Biochemist: This site, on an HTH MarR-type domain-containing protein from an unclassified Novosphingobium, mixes greasy helical residues with acids. How does a nanobody cover one without burying the other unpaired?

The target sequence is: MFGEPAWDMLLELFVMRMQGSRVRIKNACIAASVPATTALRWIGLLEEHGLIIRSDDTVDHRVRWIELTDQAFHTMYDLLLEQALNDRAAAAADEPGERARSSAGGRR

The starting nanobody is: QVQLQESGGGLVQAGGSLRLSCTVSGRISSRSAMGWFRQAAGKGREFVAAMRWGGSLGYHTDSVKGRFTISKDSAKNTMYLQMNSLKPEDTAVYYCAHGEGPFPFQISELYDNWGQGTQVTVSS

Structural biologist: Every structure and binding outcome here is computed, not measured. Numbering runs sequentially along each chain, without an antibody scheme. Initially, the binder's CDR3 lies against target W7, L10, L46 and L51, while CDR2 meets the helix carrying L79 and E82.

Biochemist: Is the CDR3 mutant with P102R, F103L and P104G likely to hurt binding?

Structural biologist: Yes, it is predicted to hurt. The original trio covers a hydrophobic patch, with F103 alone reaching target W7, L10, M76, L79 and their neighbors. The mutant has no reliable pose, so no swap can be singled out. The start remains the running best.

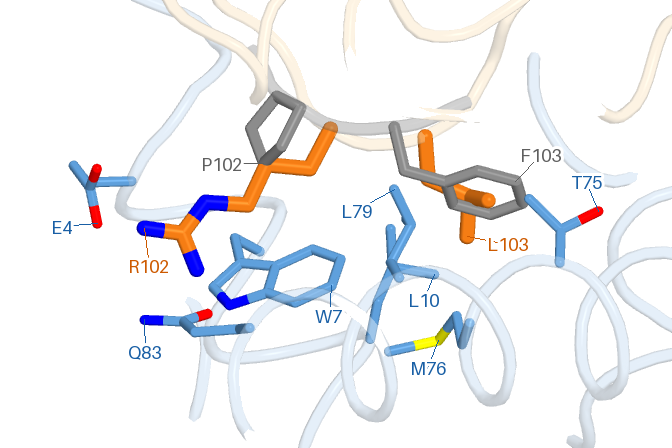
F103L and P102R near target W7, L10 and L79, with old side chains gray, new ones orange and target residues blue. Each close-up shows one of several predicted models, with close polar atoms joined by dashes; the text follows the consensus of the predictions, so the two can differ.

Biochemist: Compare G99R, in CDR3, with the running best. Which binds more tightly?

Structural biologist: G99R, by a large predicted margin, and it becomes the running best. Glycine had no steady contact, whereas arginine forms a salt bridge with E4 in a target loop. That pairing probably outweighs the lost hydrogen bond from binder R52 to target Q83.

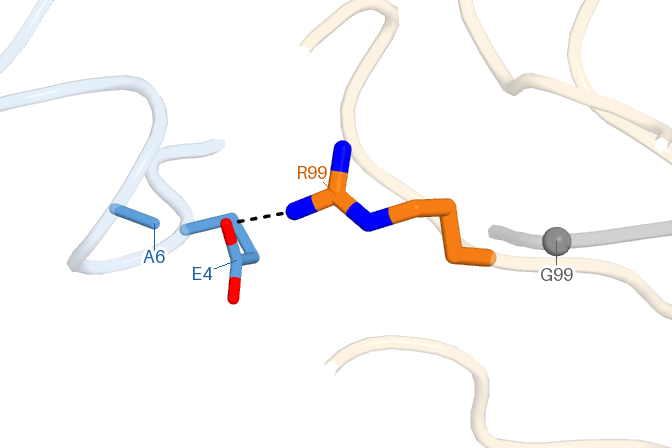
G99R with target E4 and A6.

Biochemist: Tell me plainly whether Q106V with I107L, in CDR3, helps or harms.

Structural biologist: It harms predicted binding badly. Q106 rested on target H49 and L51, and I107 on L45, L46 and H49. No dependable pose emerges. Both replacements are hydrophobic, so greasiness alone seems insufficient here.

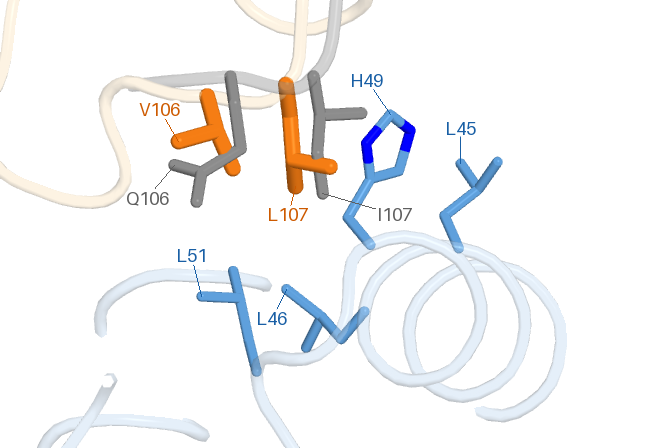
I107L and Q106V near target L45, L46, H49 and L51.

Biochemist: Do G55A and Y59P, in CDR2, compromise binding?

Structural biologist: Yes, the prediction is worse. Position 55 only grazes the target either way, but proline gives up tyrosine's contact with target T75. The binder also loses R31's salt bridge to target D87, R52's contact with Q83 and S56's hydrogen bond to E82. Either swap might disturb the backbone.

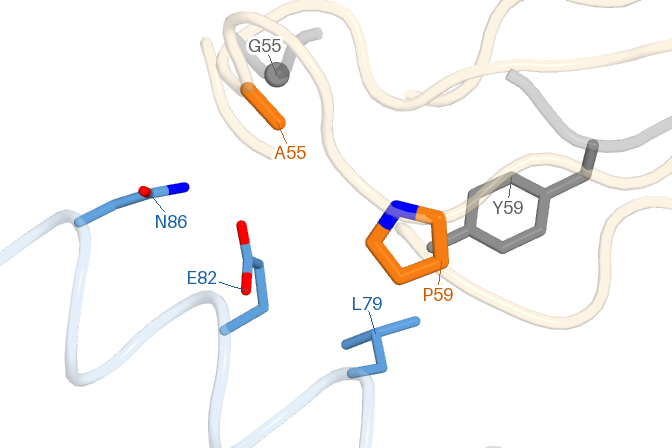
Y59P and G55A near target L79, E82 and N86, with the old binder laid onto the new pose.

Biochemist: Is P102Y likely to weaken the interaction?

Structural biologist: Yes, it probably does. Tyrosine keeps proline's contacts with target W7 and L79, adds L80 and hydrogen-bonds to the L79 backbone. However, binder R31 loses target Q83 and D87, and R52 loses Q83. I infer that the local gain costs more elsewhere.

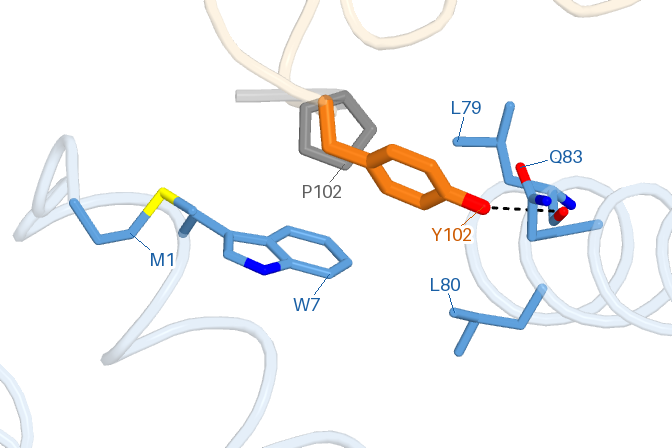
P102Y with target W7, L79, L80 and Q83.

Biochemist: Which binds more tightly, the P102I and I107V mutant or the running best?

Structural biologist: The running best, by a wide computed margin. Position 102 keeps target W7 but loses L79, while the shorter valine keeps H49 but loses L45 and L46. Binder R31 again lets go of target Q83 and D87. Thinner hydrophobic coverage may explain the drop.

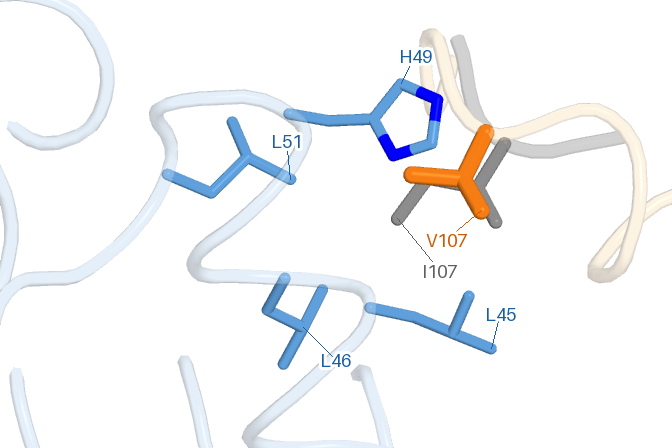
I107V with target L45, L46, H49 and L51.

Biochemist: Does G54D, in CDR2, help or harm?

Structural biologist: It harms, in the prediction. Glycine's backbone hydrogen-bonded to target N86, which aspartate merely brushes. Binder R52 regains its bond to target Q83, but R31 loses its salt bridge to D87. An acid may be unwelcome beside this acidic helix, or the turn may need glycine's flexibility.

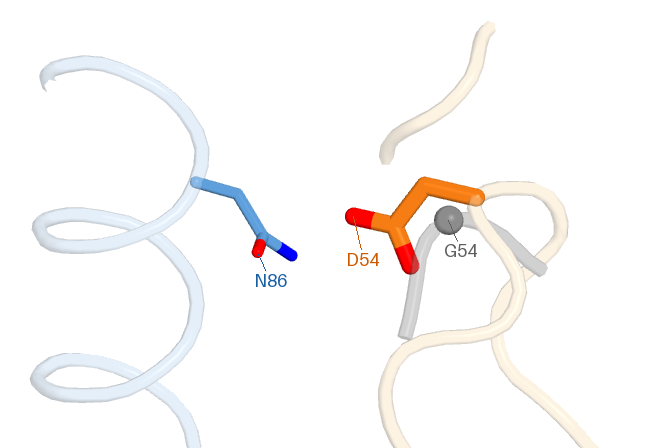
G54D beside target N86.

Biochemist: Do P104F and F105I, in CDR3, compromise binding?

Structural biologist: Yes, severely, as modelled. Proline sat against target L10 and L51, and phenylalanine against L79. The mutant cannot be placed with confidence. Moving the aromatic ring along the loop may spoil its fit, though that is only a guess.

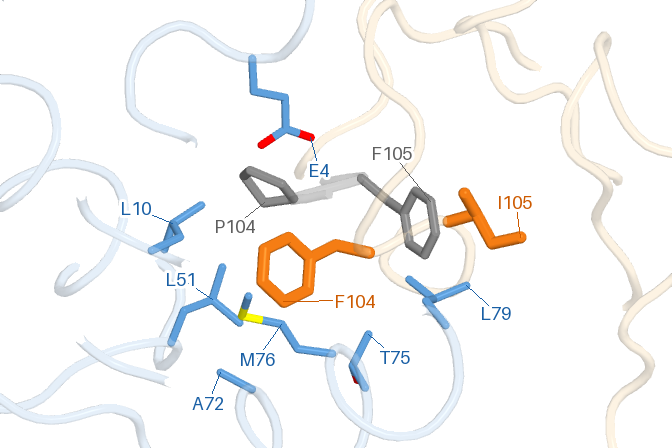
P104F and F105I near target L10, L51, T75 and L79.

Biochemist: Are Y59W and G101S likely to hurt?

Structural biologist: No, together they should help, and both enter the running best. Tyrosine touched target T75, and the larger tryptophan spans T75 and L79. In CDR3, glycine skimmed target E4, while serine rests on W7. Binder F103 gains target A72, though S56 loses a hydrogen bond to E82. Broader packing plausibly helps, but the credit cannot be divided.

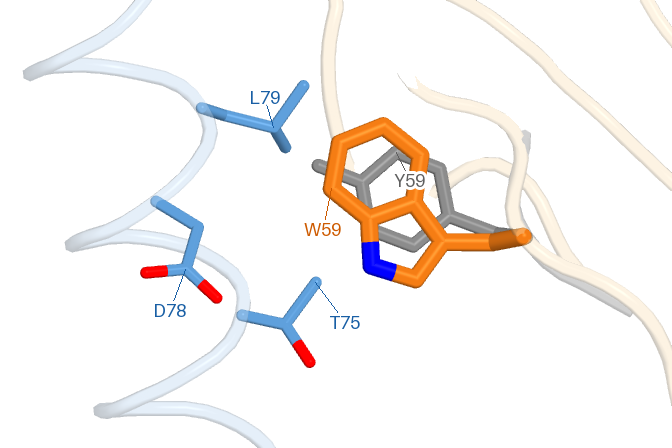
Y59W with target T75, D78 and L79.

Biochemist: Compare the R52S, L57R and L110M mutant with the running best.

Structural biologist: The running best is predicted to bind far more tightly. In CDR2, R52 made a salt bridge with target E82, lay against Q83 and hydrogen-bonded to N86. Serine hardly reaches even L79. Position 57 trades target E82 for a salt bridge with D78. In CDR3, methionine extends leucine's contact with target W42 to L45 and L46, and contacts around binder P104 rearrange. I suspect the loss of R52, though it is not isolated.

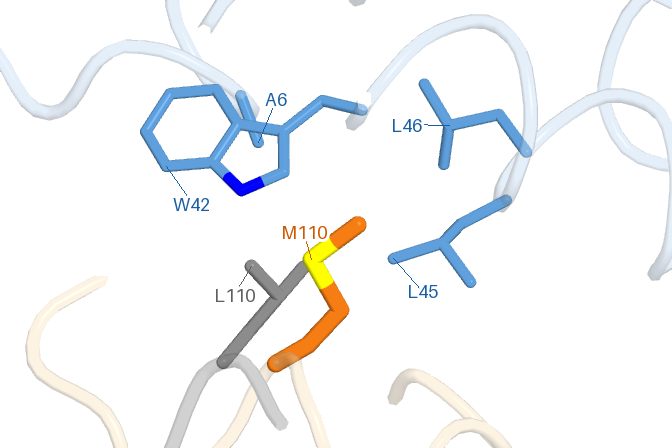
L110M with target A6, W42, L45 and L46.

Biochemist: Plainly, does L57R with Q106S help or harm?

Structural biologist: Neither, by prediction, so the running best stands. Arginine keeps the backbone hydrogen bond to target E82 and exchanges leucine's packing there for packing and a salt bridge with D78. Serine gives up glutamine's contact with target L51 and barely meets H49.

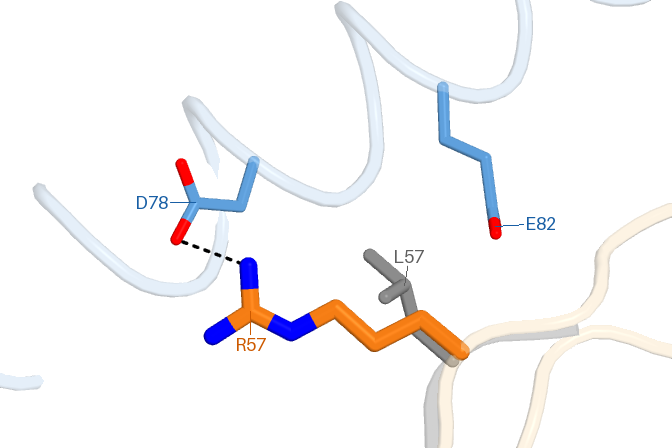
L57R with target D78 and E82.

Biochemist: Do W59H and P104D compromise binding?

Structural biologist: Yes, the predicted loss is large, with no trustworthy pose. W59 covered target T75 and L79, and P104 touched L10 and L51. Histidine offers less surface, and aspartate would put a charge among leucines. Either could be costly.

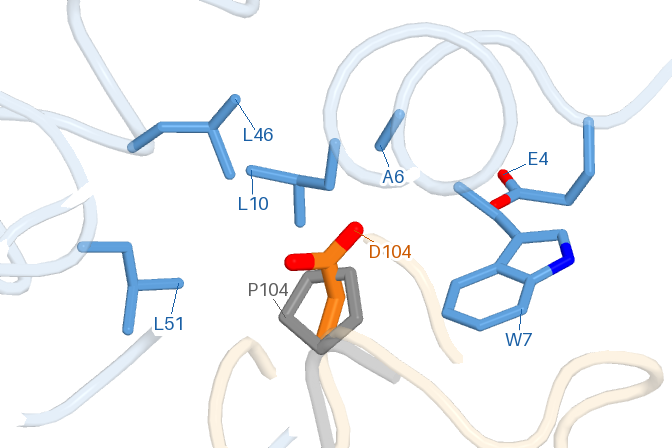
P104D near target W7, L10, L46 and L51, with the mutant laid onto the earlier design's pose.

Biochemist: Is L57R alone likely to hurt?

Structural biologist: No, binding probably stays the same, and leucine is kept. Arginine again pairs with target D78 and retains the backbone bond to E82, while binder R52 gains packing on E82. The new salt bridge may only repay leucine's lost contact and the cost of shedding water.

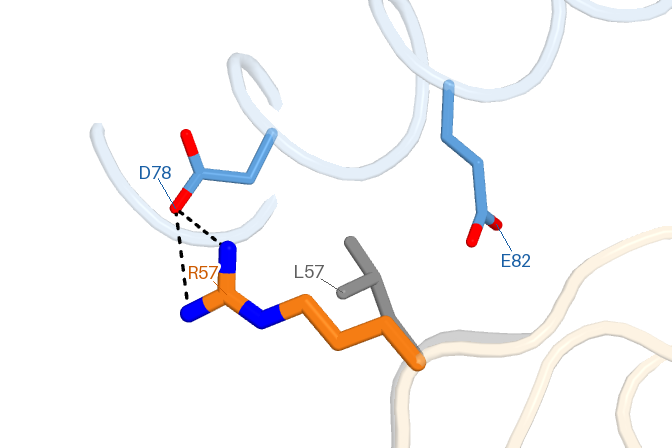
L57R with target D78 and E82.

Biochemist: Which binds more tightly, the S30D, E100R and L110M mutant or the running best?

Structural biologist: The mutant is predicted to, and all three swaps carry forward. Position 30, in CDR1, has no steady contact before or after. In CDR3, E100 had none either, but arginine lies against target E4, replacing a like charge with an opposite one. Leucine touched target W42, while flexible methionine also reaches A6, L45 and L46. Both CDR3 changes look useful, but neither is isolated.

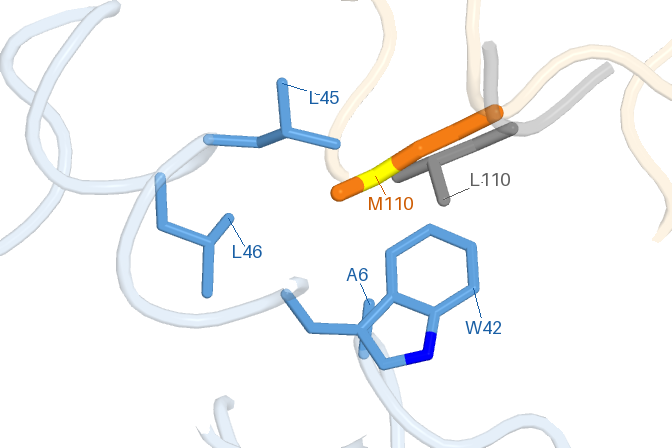
L110M with target A6, W42, L45 and L46.

Biochemist: Does combining R31Y, L57E and R99V help or harm?

Structural biologist: It greatly harms modelled binding. Tyrosine in CDR1 and valine still touch target Q83 and E4, respectively, but the salt bridges to D87 and E4 vanish. Glutamate keeps the backbone bond to target E82 while bringing negative charge near D78 and E82. The pose shifts, and binder G54 and S56 gain hydrogen bonds as R52, W59 and F105 lose contacts. Poorer charge matching is the likely cause.

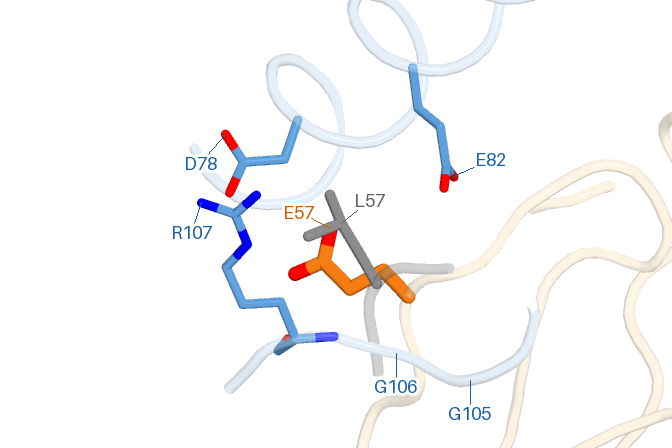
L57E near target D78 and E82.

Biochemist: Do R52Q, S56G and I107D compromise binding?

Structural biologist: Yes, the prediction is far worse, and no convincing pose appears. R52 engaged target E82, Q83 and N86, the S56 backbone bonded to E82, and I107 lay on L46 and H49. Glutamine cannot form a salt bridge, glycine may loosen the loop, and aspartate is poorly suited to a leucine surface. Any of these could contribute.

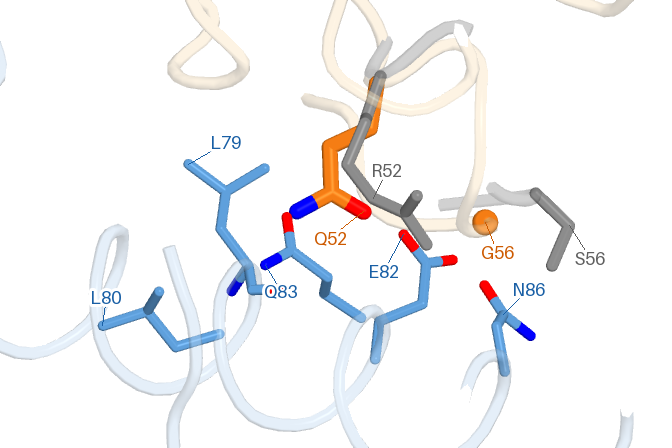
R52Q and S56G near target E82, Q83 and N86, with the mutant laid onto the earlier design's pose.

Biochemist: Which design is best overall?

Structural biologist: The one carrying S30D, Y59W, G99R, E100R, G101S and L110M. It has a confident modelled interface and is predicted to bind far better than the start.

Its sequence is: QVQLQESGGGLVQAGGSLRLSCTVSGRISDRSAMGWFRQAAGKGREFVAAMRWGGSLGWHTDSVKGRFTISKDSAKNTMYLQMNSLKPEDTAVYYCAHRRSPFPFQISEMYDNWGQGTQVTVSS

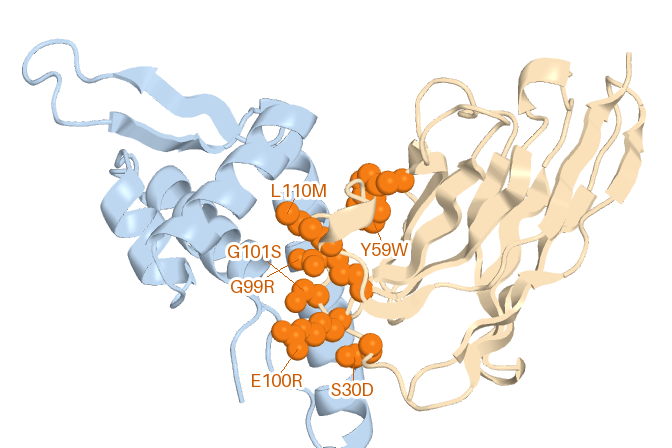
The whole final complex, with the target pale blue, the binder pale orange and side chains that differ from the start as orange spheres.

Biochemist: So what does this target want from a binder?

Structural biologist: The predictions favor a closely fitted hydrophobic core with arginines at its acidic edges. Binder P102, F103, P104 and F105 cover the patch around target W7, L10, L51 and L79. Binder I107 and M110 supply aliphatic contacts around target L46, and W59 lays a broad ring across T75 and L79.

At the edges, binder R99 pairs with target E4, R52 with E82 and R31 with D87. R99 has the clearest support, because its swap was made alone. Position 57 accepts leucine or arginine, so an extra salt bridge is no guarantee of a gain.

The predictions favor keeping binder G54 and P102, and argue against reshaping the CDR3 core or removing the paired arginines. They also discourage acids facing the target's acidic helix or its leucines, although most of that evidence comes from combined swaps.